Interviewer: How does a binder grip an exposed strand surface where hydrophobic side chains lie among backbone polar groups and acidic residues? That is the problem posed by this CheW domain protein from Natrialbaceae.

The target sequence is: MTSPVDRADPDPGPDAAADDGADAVDDDRLTVLTFSLASERYCVRTDAVASVLGLSETAPLEDADDPWNAGTVTVRGERVRVVDLPRVFAAERTRETAARIDDPMLLVIDETDETGAYYGWLVDGVDVTRTVRMADLESTRADTKHVDGRFVFEDGSAILLDETAIHG

The starting minibinder, 82 residues long, is: GRSLRELLRELIAAIREYNRTRDPAVLARVRRLAEELAARARFLLRRENFISIDFAEDPGAKLNIFRGAEGDLAYFYKPARR

The two are predicted to dock like this:
């Protein structure tokens, strides 16, 4: 017989995971992966990232009509629906990007669309992880559905993306 | 040779020990374990700040190891979907 755990009611929701006992006091930390889009730095929760794929050729993905569905690449039977984030954010800023992607990569997000394809974000620089506190998240000037805010570090800032709202 | 699960268990334990101790000898062990896992890759992407591995023995399973800004390491393992 397994002994009853600390609580009789398991917590299936995401907010309930923050309350497992006294050790969970003020535990709002998360690890984010920072990356670049053109000249701006962004981040996303690392546990939202399923994989990182390199792109060996300049893909026609950047010329697709719809940056939210710039095409599909297939890697060993896994289909990845490409989202061209630089173009998505340029449209929101009403300015054409002069995007130059030197080492293009796909951040494959651990979320699939209705066809079972993973979402993949086209990026040009995957950097280091950082441990952050959600209490330190600052609001941004741009009030967009895709952004949760920004973190300020000693060497600059990074905009936190809401991976579920982006695909949503 | 050792199983994929045994190598992953050892790697995760070594990463946790390194993050706690910052012992260079433990980091060297992390690197050796990561190389053994990379030898089992179906796909491997390696850059200065990370390694991302898709495994031949367990298709769909993925391991990511990222460098942290404070010199620590982060990892994320995604088992194959069923």
């Amino acid at each position: 017989m397994t002994s009853p755990v600390d609580r009789a009611d398991p917590d299936p929701g995401p907010d309930a995971a923050a309350d497992d006992g006294a050790d969970a006091v003020d535990d709002d930390r998360l690890t984010v992966l920072t990356f670049s889009l053109a000249s701006e730095r962004y981040c996303v929760r690392t546990d939202a990232v399923a994989s990182v794929l390199g792109l060996s050729e300049t893909a026609p993905l950047e010329d697709a009509d719809d940056p939210w569905n710039a095409g599909t690449v297939t890697v060993r039977g896994e289909r990845v629906r490409v989202v061209d984030l630089p173009r998505v954010f340029a449209a929101e800023r009403t300015r054409e990007t002069a995007a130059r992607i030197d080492d293009p990569m796909l951040l494959v997000i651990d979320e699939t669309d209705e066809t079972g394809a993973y979402y993949g974000w086209l990026v040009d620089g995957v950097d280091v992880t950082r441990t952050v506190r959600m209490a330190d998240l600052e609001s941004t000037r741009a009030d967009t559905k895709h952004v949760d805010g920004r973190f300020v570090f000693e060497d600059g800032s990074a905009i936190l993306l809401d991976e579920t709202a982006i695909h949503g | 040779g050792r199983s994929l699960r045994e190598l992953l268990r050892e790697l995760i334990a070594a990463i946790r020990e390194y993050n706690r101790t910052r012992d260079p000898a433990v980091l060297a062990r992390v690197r050796r374990l990561a190389e053994e896992l990379a030898a089992r890759a179906r796909f491997l992407l390696r850059r200065e700040n990370f390694i991302s591995i898709d495994f031949a023995e367990d298709p769909g399973a993925k391991l990511n190891i990222f460098r942290g800004a404070e010199g620590d390491l982060a990892y994320f393992y995604k088992p194959a979907r069923r």

Designer: It has to cover nonpolar surface while replacing the hydrogen bonds that polar groups would make with water. All structures and binding effects discussed here are computed, not measured.

Interviewer: The first round makes K62→E in the binder's third strand. What happens?

Designer: It is predicted to boost binding and becomes the baseline, the design that further mutations build on. K62 rests against target S51. Glutamate also hydrogen-bonds to that serine and forms a salt bridge with target R76, which may outweigh two hydrogen bonds lost as the binder shifts.

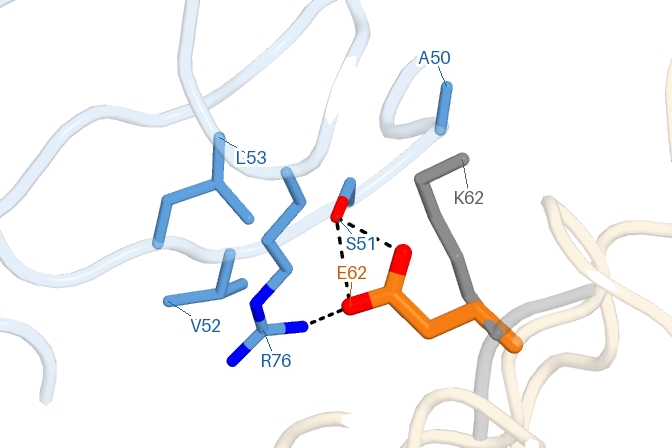
K62→E near target S51 and R76, with the old side chain gray, the new one orange and target residues blue. These views use one predicted model apiece and draw its polar contacts as dashes; the description keeps to bonds found in a majority of the models.

Interviewer: And F43→Y, in the first strand?

Designer: Predicted binding weakens, so F43 stays. The ring leaves target R76 for L53 and hydrogen-bonds to the target's G54 backbone. The accompanying shift takes binder F66 off target V52, possibly costing more than the new bond provides.

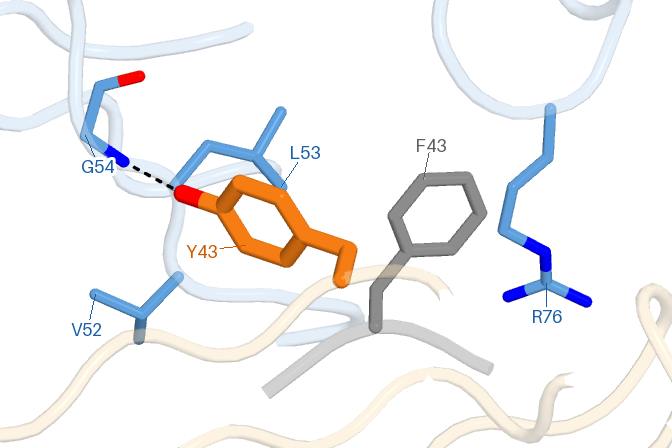
F43→Y beside target L53, G54 and R76.

Interviewer: What about R42→E with F43→W, on that same strand?

Designer: The pair is predicted to diminish binding sharply and is dropped. Both original residues touch target R76, though R42 only grazes it. The variant has no reliable placement, so contacts cannot explain the loss.

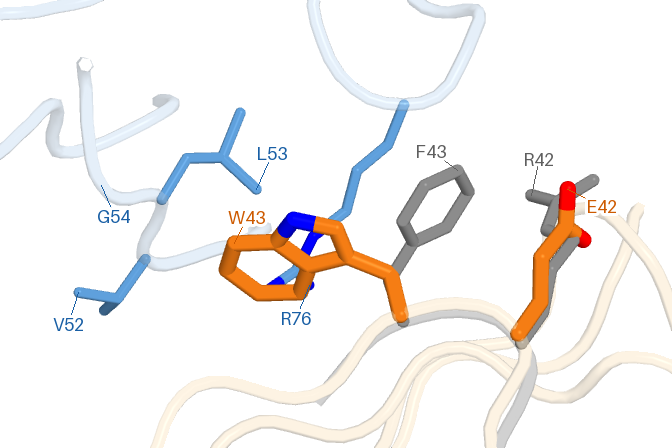
R42→E and F43→W overlaid on the earlier pose, near target L53 and R76.

Interviewer: How do R9→A in the first helix and N49→R in a loop fare?

Designer: Binding is predicted to weaken greatly, so neither stays. R9 has no lasting contact, whereas N49 hydrogen-bonds to target D127 and touches V128. That makes the loop mutation the likelier cause, but it is not isolated and the new pose is uncertain.

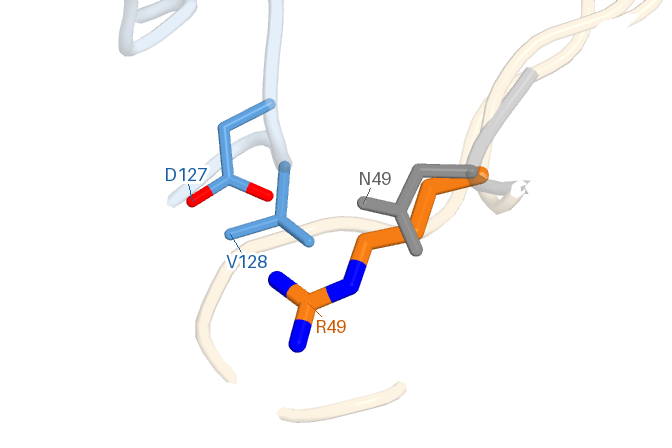
N49→R overlaid on the earlier pose, beside target D127 and V128.

Interviewer: What does L45→A do in the first strand?

Designer: It is predicted to diminish binding substantially, and leucine is retained. L45 lies against target L53, while alanine only brushes target V52 and R76. Binder F50 also loses contact with target V126, suggesting that leucine's bulk supports neighbouring packing.

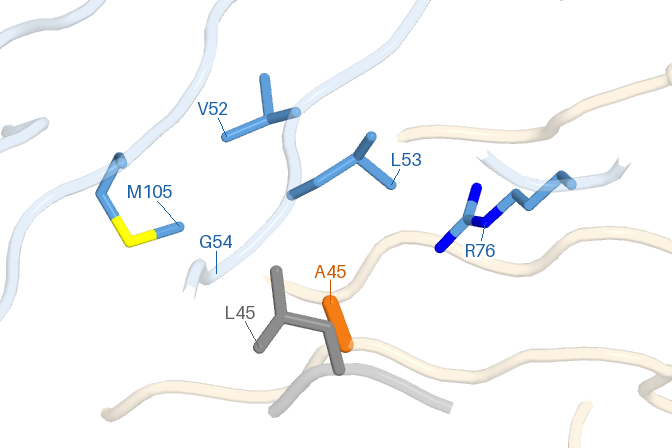
L45→A among target V52, L53 and R76.

Interviewer: And F76→N, in the fourth strand?

Designer: This mutation is predicted to strengthen binding greatly and joins the baseline. Phenylalanine simply leans on target V49, whereas asparagine hydrogen-bonds to the backbone of target T46 and V49. Binder S52 and N64 regain their bonds to target S51 and A50. An amide apparently suits this exposed backbone better than a ring.

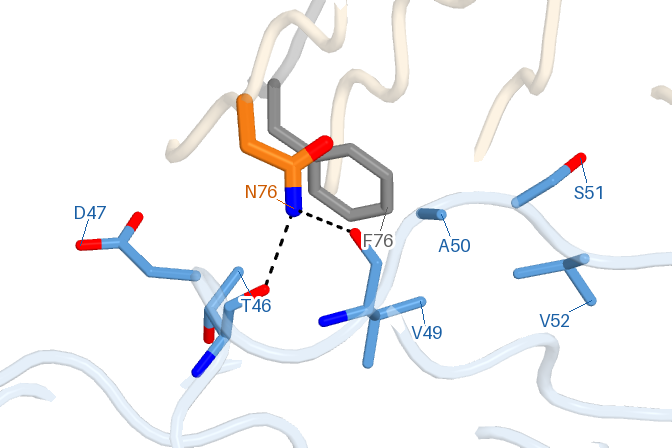
F76→N beside target T46, V49 and A50.

Interviewer: What comes of F50→Y, in the second strand?

Designer: The added hydroxyl is predicted to weaken binding, so F50 remains. Both rings contact target V52, M105 and V126. Burying a polar group there may be costly, and binder N49 also loses its packing against target D127.

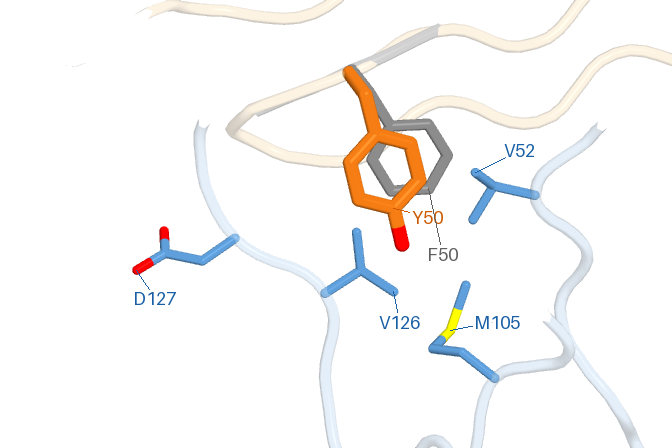
F50→Y near target V52, M105 and V126, with the old binder overlaid on the new pose.

Interviewer: Suppose D54→L in the second strand accompanies A69→I in a loop?

Designer: Predicted binding diminishes steeply, and both are discarded. D54 touches target R76, while A69 pairs backbone to backbone with target T129 and contacts R130. Isoleucine might crowd that pairing, but without a dependable pose or separate variants, the cause stays open.

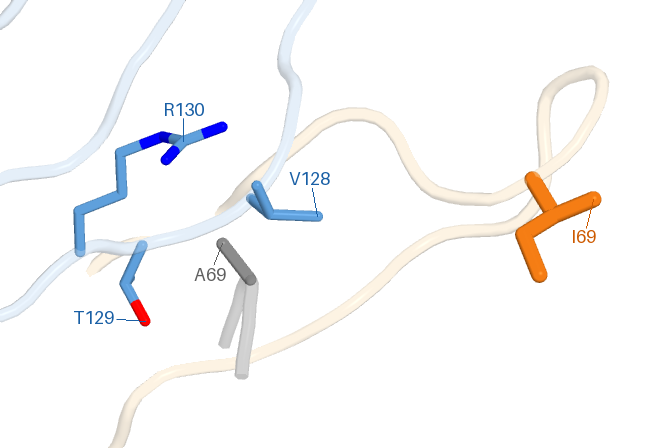
A69→I overlaid on the earlier pose, by target T129 and R130.

Interviewer: What about R81→Y, near the binder's C-terminus?

Designer: Predicted binding is essentially unchanged, and the baseline stands. Arginine forms a salt bridge with target E78 and hydrogen-bonds to target G116 and Y118. Tyrosine holds no consistent contact, so those interactions seem to add little.

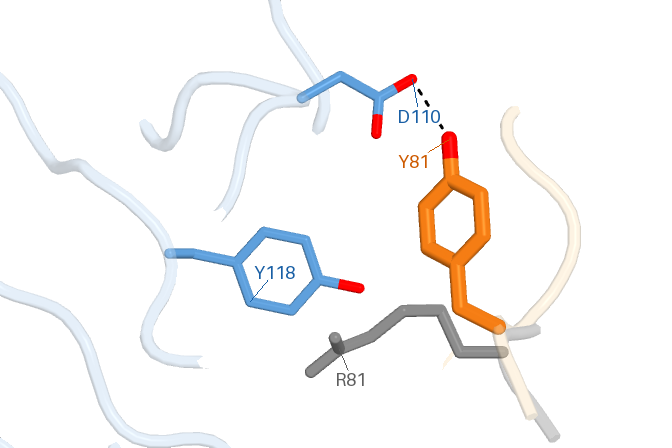
R81→Y near target D110 and Y118, with the old binder overlaid on the new pose.

Interviewer: And F66→N, in the third strand?

Designer: It is predicted to weaken binding severely and is rejected. The ring covers target L33, T46 and T129. A small amide probably cannot replace that surface, though the variant cannot be placed with confidence.

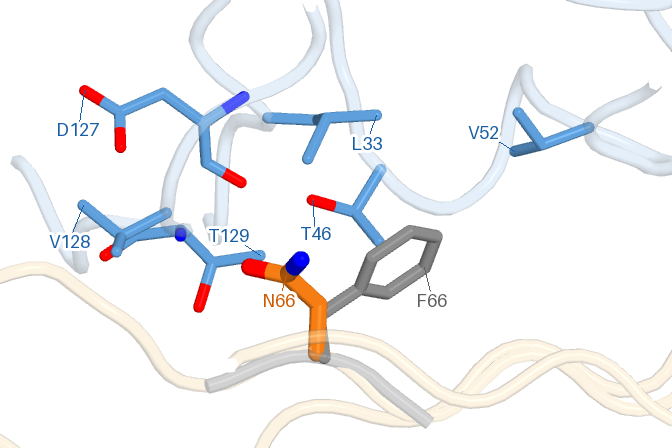
F66→N overlaid on the earlier pose, among target L33, T46 and T129.

Interviewer: How does a round combining F50→M with third-strand R67→E turn out?

Designer: Together they are predicted to diminish binding markedly, so neither is kept. Methionine retains target V52 but misses M105 and V126, while glutamate preserves arginine's backbone bonds to target T129. Lost packing is a plausible cause, although adding negative charge near an acidic target could also matter.

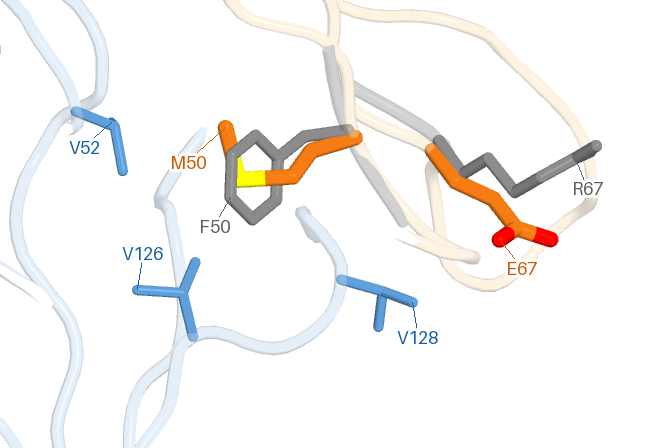
F50→M and R67→E near target V52, V126 and V128, with the old binder overlaid on the new pose.

Interviewer: What of first-strand R47→H with N76→F?

Designer: Much weaker binding is predicted, and the baseline holds. Histidine trades a salt bridge with target D103 for contact with M105, and phenylalanine gives up asparagine's bonds to the target backbone. The earlier round at position 76 suggests that this reversal could be enough, leaving histidine's share unknown.

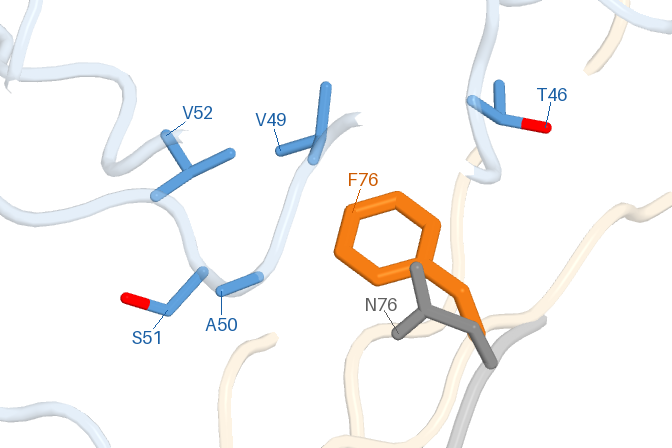
N76→F beside target T46 and V49, with the old binder overlaid on the new pose.

Interviewer: And F43→Y together with E62→K?

Designer: This combination is predicted to boost binding and becomes the baseline. Y43 now keeps contact with target R76 while adding L53, V75 and a hydrogen bond to the G54 backbone. K62 exchanges glutamate's salt bridge to target R76 for one to E78, and lies against target A50, S51 and Y118.

Each residue was disfavoured earlier, when the binder carried F76. They may depend on each other or on N76, so neither earns the credit alone.

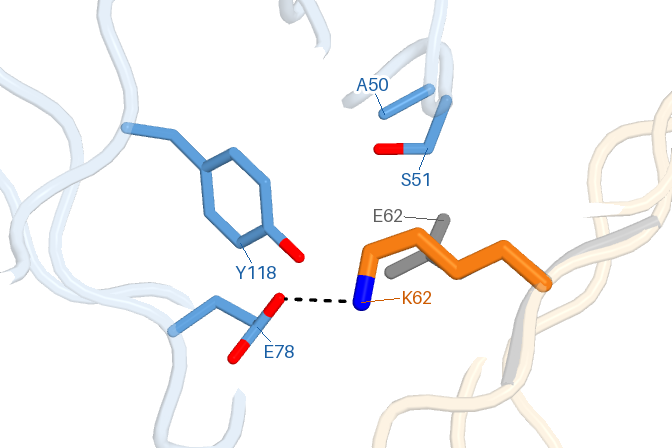
E62→K near target S51, E78 and Y118, with the old binder overlaid on the new pose.

Interviewer: What does R5→E do in the first helix?

Designer: It leaves predicted binding about level, so R5 stays. Arginine only skims target D11 and glutamate finds no steady partner, consistent with a peripheral position.

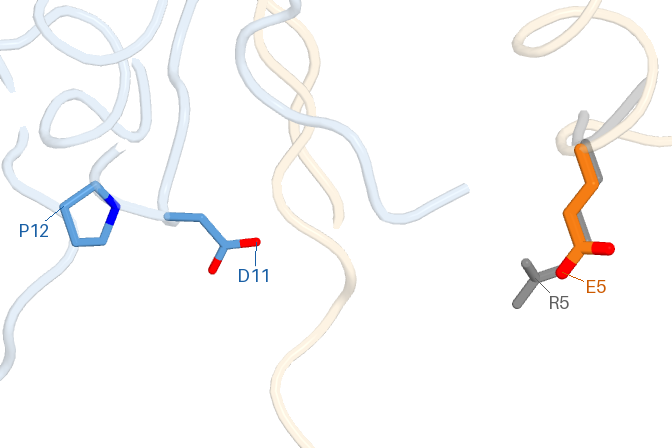
R5→E near target D11 and P12.

Interviewer: And F66→V with Y77→R in the fourth strand?

Designer: They are predicted to diminish binding and are set aside. Valine keeps target L33 and T129 but swaps T46 for V128, while binder K62 and R81 each lose an interaction with target Y118. Neither residue at binder position 77 engages the target steadily, so the missing F66 ring seems likelier to matter, though an indirect effect remains possible.

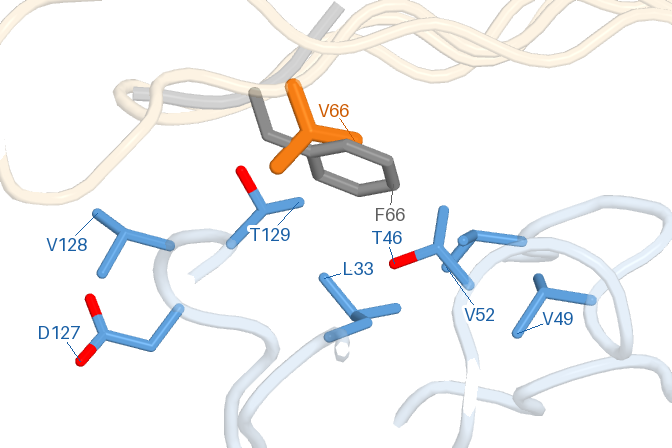
F66→V among target L33, T46, V128 and T129.

Interviewer: Which design comes out best overall?

Designer: The one carrying F43→Y and F76→N, with the original K62 restored. It is predicted to bind far more strongly than the start.

Its sequence is: GRSLRELLRELIAAIREYNRTRDPAVLARVRRLAEELAARARYLLRRENFISIDFAEDPGAKLNIFRGAEGDLAYNYKPARR

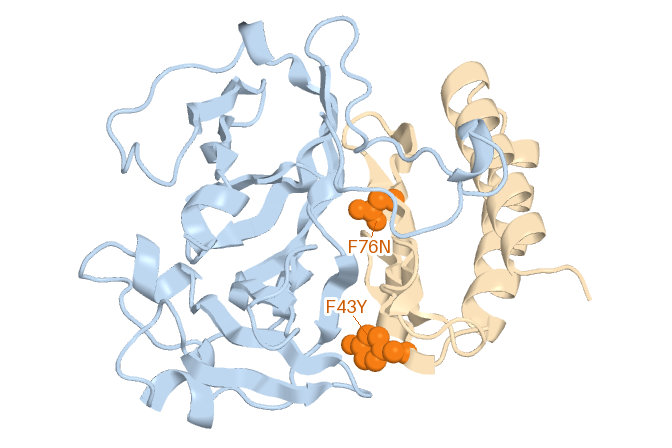
The final complex, with the target pale blue, the binder pale orange and the side chains changed by F43→Y and F76→N as orange spheres.

Interviewer: So what does this target want from a binder?

Designer: The predictions favor substantial hydrophobic side chains at binder L45, F50 and probably F66, covering the target surface around V52, M105 and L33. They favor asparagine at binder position 76, where the target offers backbone hydrogen bonds. The best design also keeps binder R67 and A69 paired with the backbone of target T129, N49 bonded to target D127, and R47 bridged to target D103.

Binder positions 43 and 62 depend on context: tyrosine and lysine are favored together alongside N76, while phenylalanine and glutamate do better with F76. Positions 5 and 81 appear tolerant. The predictions argue against shrinking the central hydrophobic residues, making them more polar, or putting phenylalanine where an amide can satisfy the target's backbone.